# Reading a minibinder interface, swap by swap

A tyrosine on a helix sits amid the binding site of this target, a CoA-binding domain-containing protein from Actinomycetota. Around it lie small alanines, a leucine and several charged residues. All structures and effects here come from a prediction model, and real binding may differ.

Target sequence: MRERELADKAKVIAVVGASPDIYRPSNTVMRYLVAAGYDVRPVRPGGGTIYGRACVDSLSQIDVPIDIVDVFRNPGALVDVAKEAAQVGAKCLWLQEGLQSAEAARIAREAGLEYVENRCIKKVLNAAG

Starting binder, 63 residues: GPLSEIVRAFRRALLRNNPPAWREFMEVRRIRRRRRGLPVNGDEDEEFTEEDLAVLAEFAALQ

The binder's second helix lays E24, E27, V28 and I31 around the target's Y32, followed by the interface arginines R32, R34 and R35. Binder F59, on the third helix, and L62, in the tail, also touch the target. Every swap is made in the binder, on the best design so far, and is carried forward only if the result ranks better.

## Design 1

Q: What do V28Y and R35M do on the second helix?

A: The design ranks far worse, with no reliable placement on the target. V28 sat against target Y32, A35 and A36, where tyrosine may be too bulky. Methionine cannot reproduce R35's hydrogen bonds to target Y38 and the backbone of D8, A10 and A36.

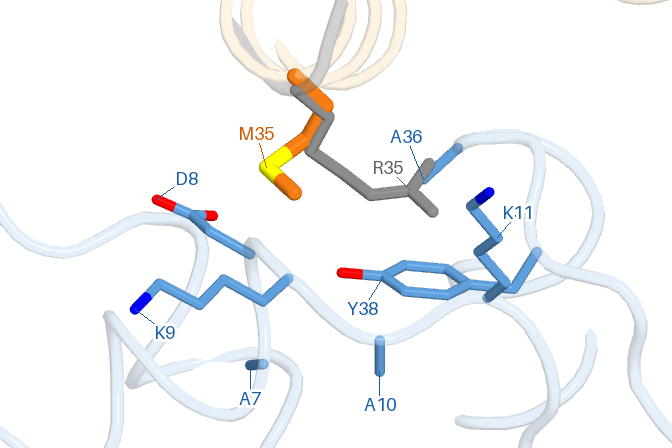
R35M on the earlier pose near target D8, A10 and Y38, with the old side chain gray, the new one orange and target residues blue. Here and below, any dashes link polar atoms that lie close in one sampled model; a bond that most other predictions lack is treated as absent in the text.

## Design 2

Q: How do R32L and R34W fare together?

A: They underperform badly in silico, leaving the binding mode uncertain. Binder R32 hydrogen-bonded to the backbone of target A35, while R34 bonded to that of L125 and formed a salt bridge with D8. Losing these polar links may be responsible.

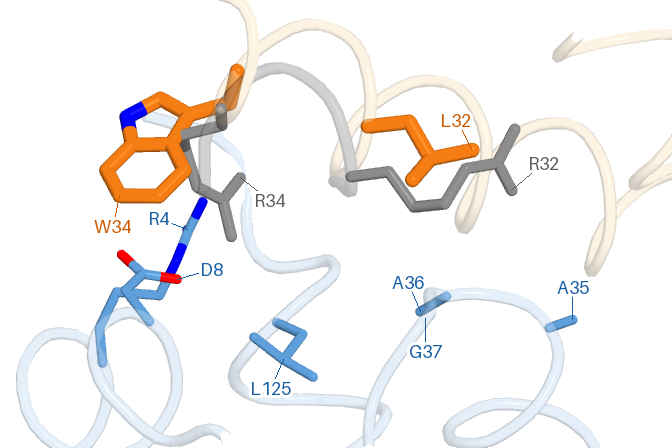
R34W and R32L near target D8, A35 and L125.

## Design 3

Q: What follows from E27N and I31K?

A: The result ranks much worse and cannot be placed with confidence. Asparagine may be too short for E27's hydrogen bonds to target Y32 and N126. Lysine brings a charge where I31 lay against target Y32 and L125.

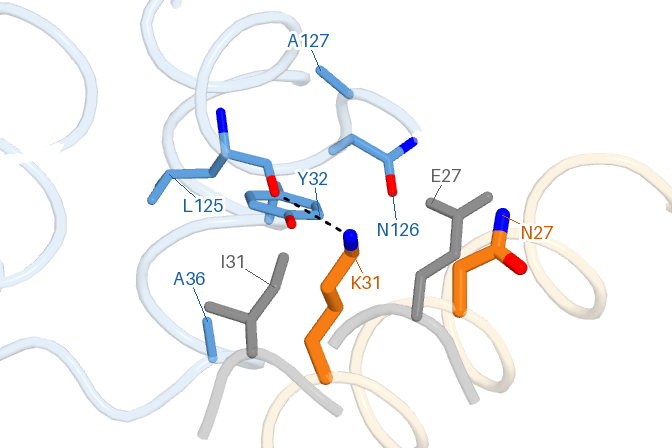
I31K and E27N near target Y32, L125 and N126.

## Design 4

Q: What about E24F with R35E?

A: This pair ranks far worse, without a dependable pose. Phenylalanine cannot keep E24's salt bridge to target K122, and glutamate at 35 would probably repel the backbone carbonyls that suit arginine.

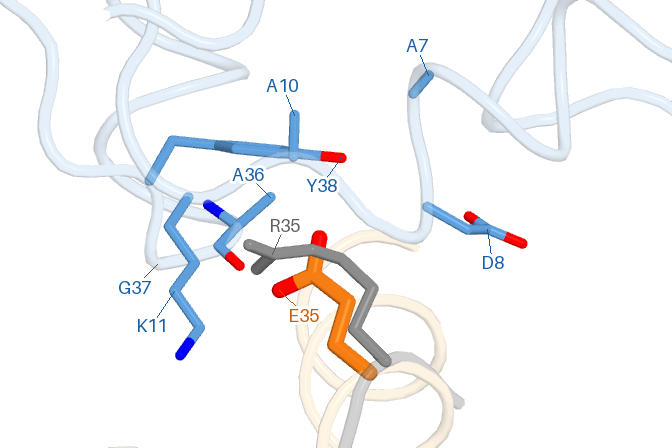
R35E on the earlier pose near target D8, A10 and Y38.

## Design 5

Q: How do the rings of I31W and R34H compare?

A: They underperform heavily in silico, and no trustworthy complex emerges. Tryptophan may overfill the space by target Y32 and L125, while the shorter, mostly neutral histidine is a poor partner for target D8.

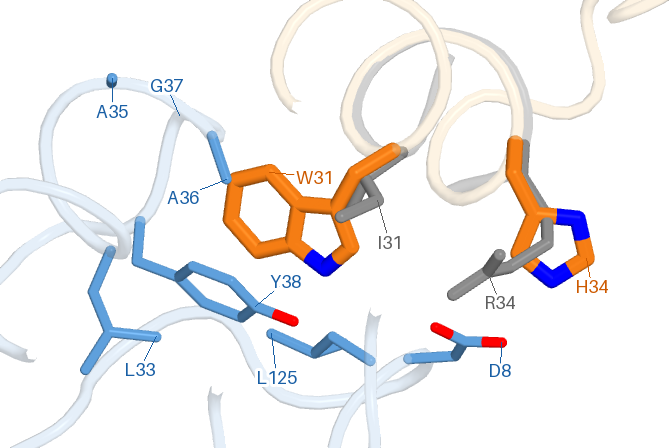
I31W and R34H on the earlier pose near target D8 and L125.

## Design 6

Q: What happens with V28A and L62A?

A: The design outperforms the start in silico and becomes the best design so far. Binder A28 still touches target Y32, A35 and A36, and position 62 shifts from target R31 to Y51. Binder E24, E27 and E58 gain packing on target K122, Y32 and Y51, respectively, though E27 loses packing on N126. Smaller side chains may let the helices settle closer, but neither swap is tested alone.

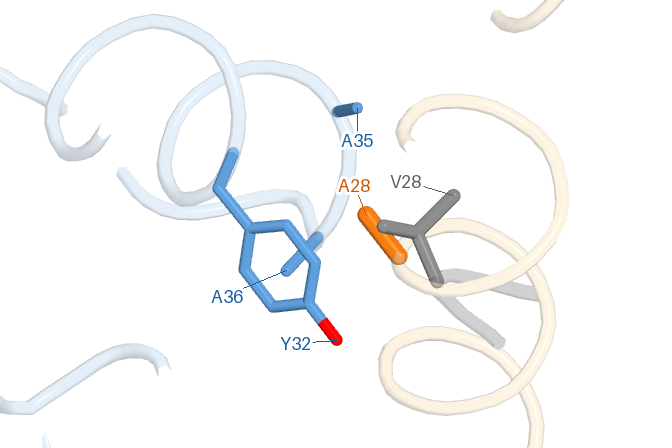
V28A near target Y32, A35 and A36.

## Design 7

Q: What comes of R29S on the second helix and E58M on the third?

A: The combination ranks far worse. Binder position 29 loses its faint touch on target A35. M58 gives up a hydrogen bond to the backbone of target G52 but lies against R31, V34, A35 and Y51, while binder F59 and A62 leave Y51. These contacts do not readily explain so large a drop.

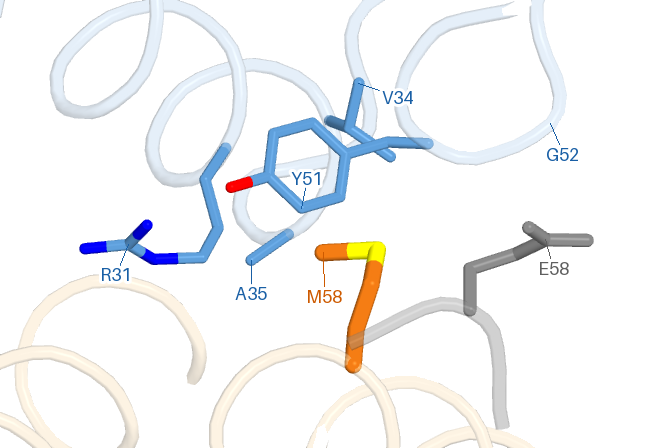
E58M near target R31, V34, A35 and Y51.

## Design 8

Q: Where do E24M and R32Y leave the ranking?

A: The design ranks much worse. Binder M24 touches target T28, R31, Y32 and K122 but forfeits the salt bridges to R31 and K122. The tyrosine keeps packing on target A36 and G37 without the backbone bond to A35. Packing seems a poor substitute for these polar links.

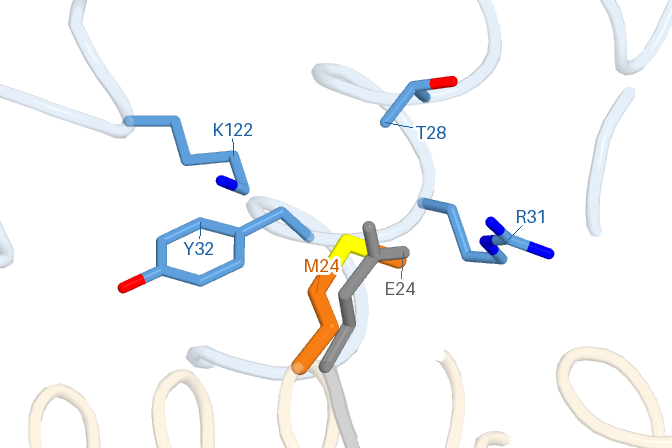
E24M near target T28, R31, Y32 and K122.

## Design 9

Q: What is the effect of A28M and R29W?

A: The pair underperforms severely in silico, with no clear docking position. Methionine may crowd target Y32, A35 and A36, where alanine fitted. Tryptophan adds bulk where binder R29 only grazed target A35.

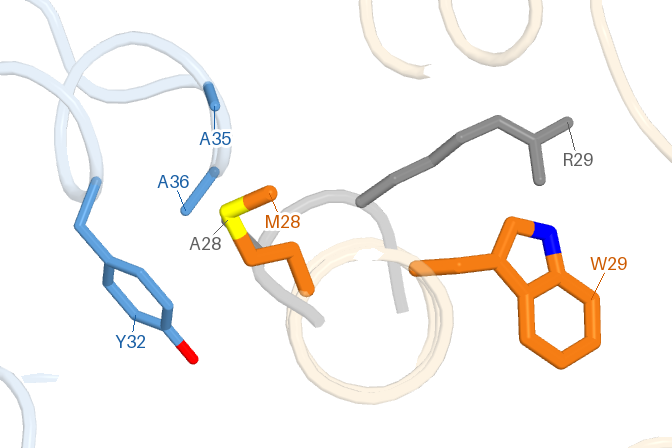
A28M and R29W near target Y32, A35 and A36.

## Design 10

Q: What do G1Q and P2S do at the binder's N-terminus?

A: The ranking is essentially unchanged, so they are left behind. Neither position holds a lasting target contact before or after.

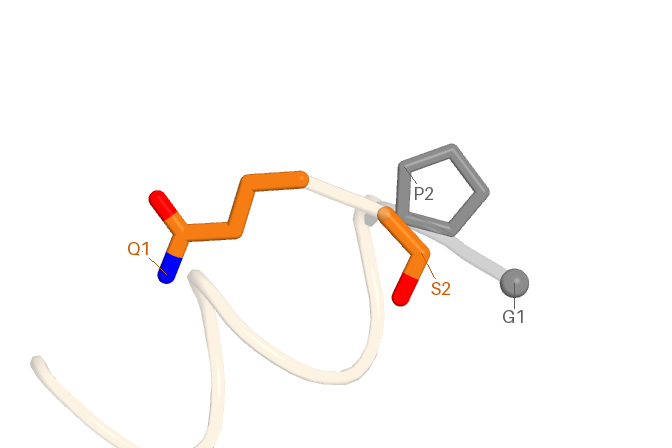
G1Q and P2S, with the old binder laid onto the new pose and no target residue close enough to draw.

## Design 11

Q: How does the binder respond to E24L and R36L?

A: It ranks far worse. Binder L24 only brushes target R31, Y32 and K122, and the lost salt bridges are a plausible cause. Position 36 loses a marginal contact with target G37, and binder E58 and F59 slip off target Y51.

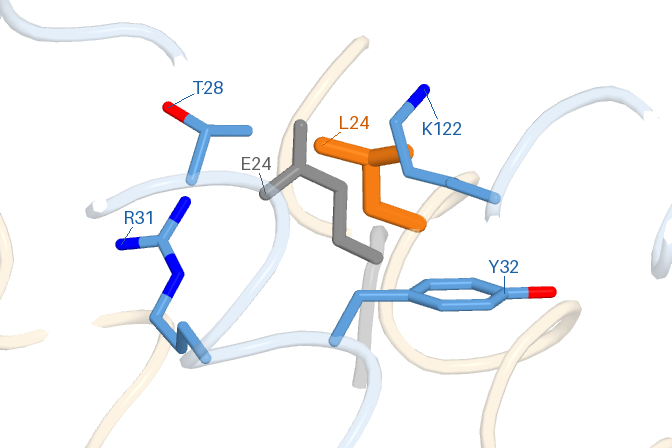
E24L near target R31, Y32 and K122.

## Design 12

Q: What results from R34W with A62F?

A: The design underperforms by a wide margin in silico, although binder F62 reaches target P20, I22, I50 and Y51. W34 merely rests on target D8, losing the salt bridge and the bond to L125's backbone, and binder R35 loses its bond to target Y38. The added packing apparently cannot compensate.

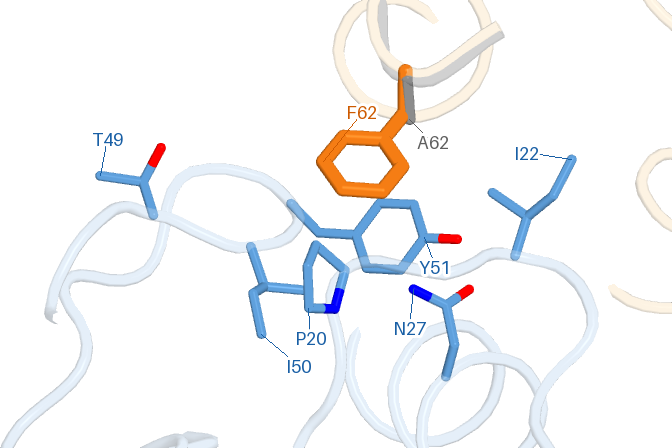
A62F near target P20, I22, I50 and Y51.

## Design 13

Q: How do I31V and R32L perform?

A: They rank worse. Binder V31 retains contact with target Y32, A36 and L125, whereas L32 keeps only A36, losing G37 and the backbone bond to A35. That bond may matter, though the smaller valine could also contribute.

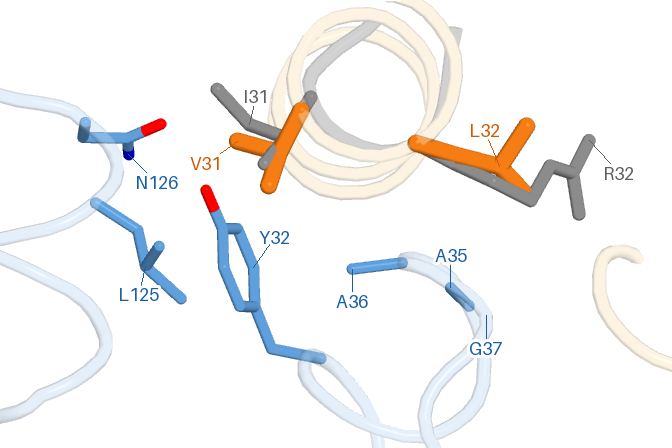
I31V and R32L near target Y32, A35, A36 and L125.

## Design 14

Q: What do V55N and E58M do on the third helix?

A: They outperform the best design so far in silico, and both are carried forward. Binder N55 touches target A35 as valine did. M58 trades the bond to target G52 for a largely nonpolar patch formed by R31, V34, A35 and Y51. Binder E24 loses its bridge to target R31 but keeps K122. M58 made the same contacts in design 7, so the different outcome probably reflects its companion: R29S may hurt, V55N may help, or both.

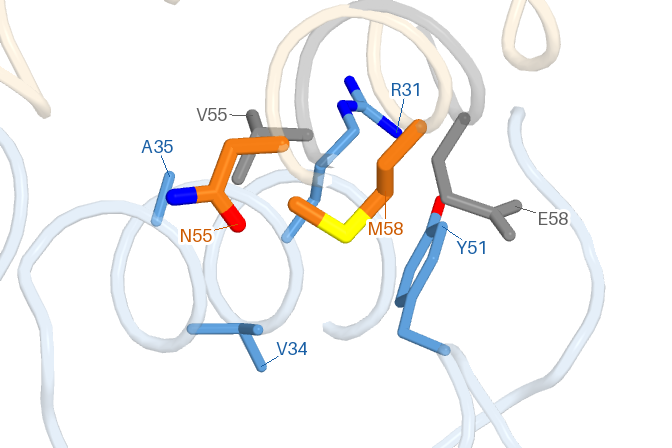
E58M and V55N near target R31, V34, A35 and Y51, with the old binder laid onto the new pose.

## Design 15

Q: What changes with E24N and F59L?

A: The design ranks far worse. Binder L59 preserves packing on target R31 and A35, but neutral N24 hardly reaches Y32 or K122. The missing salt bridge is the likelier explanation.

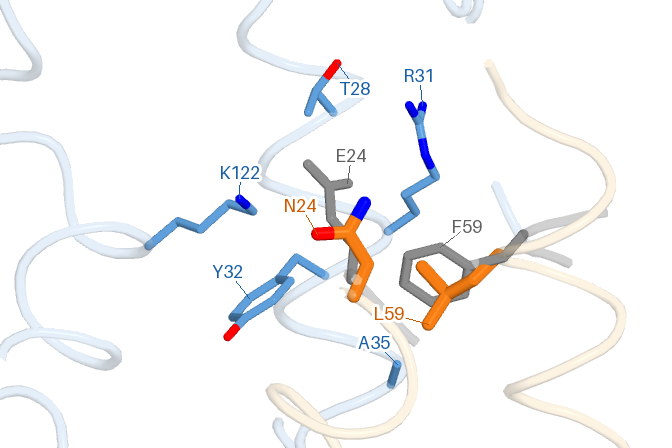
E24N and F59L near target R31, Y32, A35 and K122.

## Design 16

Q: How do E27L and R35Q turn out?

A: They underperform sharply in silico. Binder L27 still touches target N126 but cannot hydrogen-bond to it or to Y32. Q35 keeps bonds to target Y38 and D8's backbone while losing those to A10 and A36. Both swaps thin the polar network, so either could be responsible.

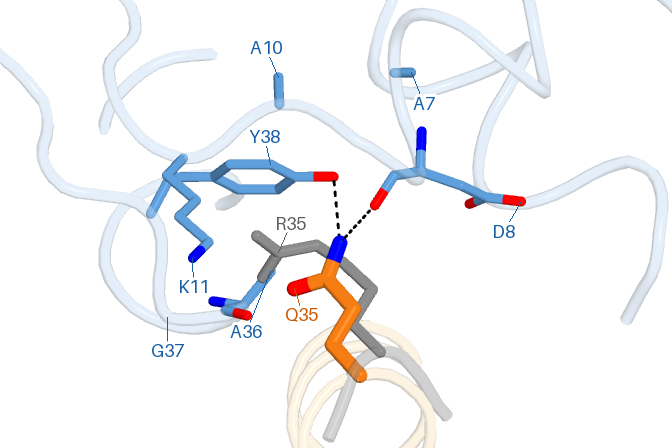
R35Q near target D8, A10, A36 and Y38.

## Design 17

Q: What happens with E24D and N55L?

A: The design ranks about level and is not carried forward. Binder D24 keeps the packing on target Y32 and the salt bridge to K122, and L55 still touches target A35. Charge seems to matter more than length at 24.

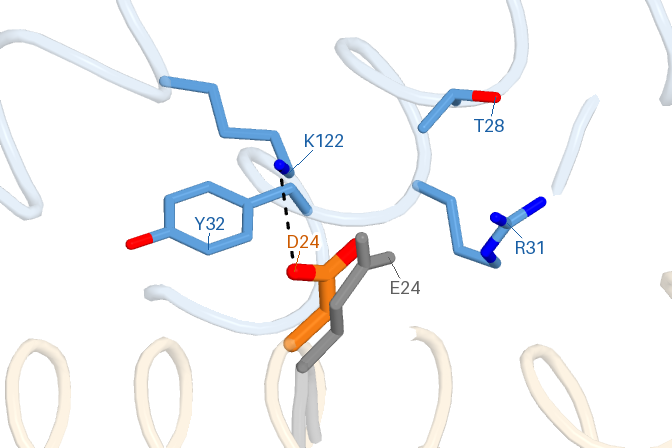
E24D near target Y32 and K122.

## Design 18

Q: What is the outcome of A28Q and I31G?

A: The design ranks much worse, and its pose becomes unreliable. Glutamine may crowd target Y32 and A35. Glycine removes the side chain that met target Y32, A36, L125 and N126, and may weaken the binder's helix.

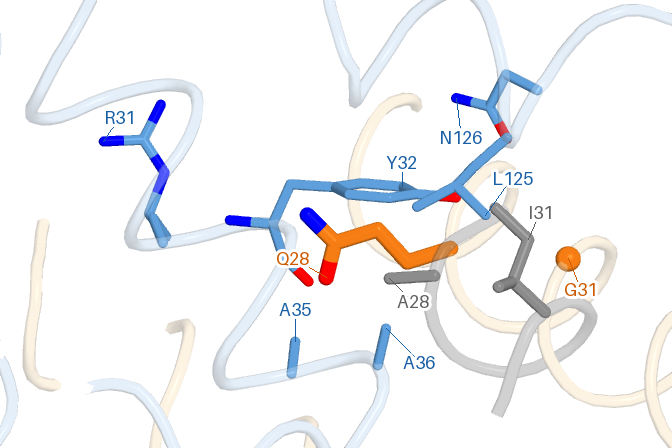
I31G and A28Q near target Y32, A35, A36 and L125.

## Design 19

Q: What do A28V and N55V, both starting residues, do here?

A: They underperform in silico. Binder V28 still meets target Y32 and A35, and V55 meets A35. However, binder E27 loses packing on target Y32, and I31 on A36 and N126. Valine at 28 may hold the helix slightly away, though its effect is not isolated.

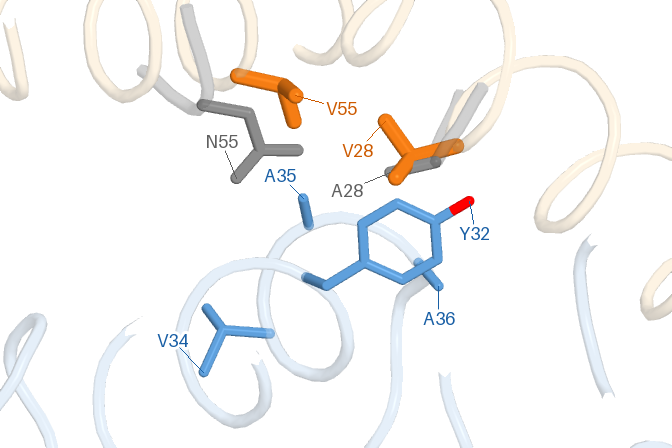
A28V and N55V near target Y32, A35 and A36.

## What the predictions favor

Design 14 is the best overall. It carries V28A, V55N, E58M and L62A, ranks better than the start and has a confidently predicted interface.

Final binder: GPLSEIVRAFRRALLRNNPPAWREFMEARRIRRRRRGLPVNGDEDEEFTEEDLANLAMFAAAQ

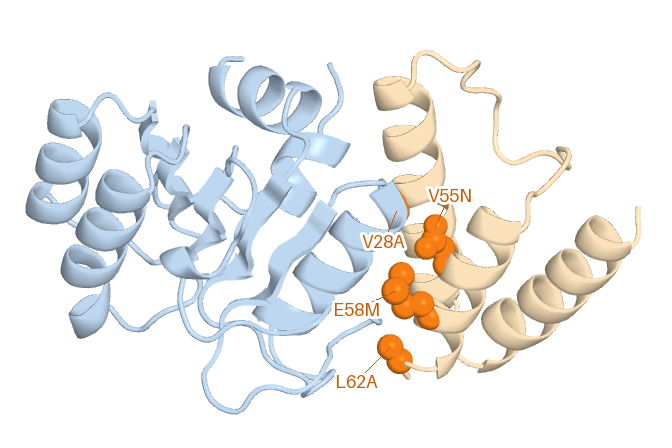
The final complex, with the target pale blue, the binder pale orange and side chains that differ from the start as orange spheres.

Because the swaps came in pairs, preferences at single positions remain inferences. Around target Y32, the predictions favor a small residue at binder position 28, isoleucine at 31, an acid at 24 to pair with target K122, and glutamate at 27 to hydrogen-bond with target Y32 and N126. They favor arginines at binder positions 32, 34 and 35, which reach the target's backbone, D8 and Y38.

On the binder's third helix, M58 and F59 cover target R31 and A35, with a small A62 nearby. Methionine's benefit depends on context, and position 55 appears to accept asparagine or leucine. The predictions argue against bulk at 28, a charged, very large or absent side chain at 31, and trading the second helix's salt bridges and hydrogen bonds for extra nonpolar contact.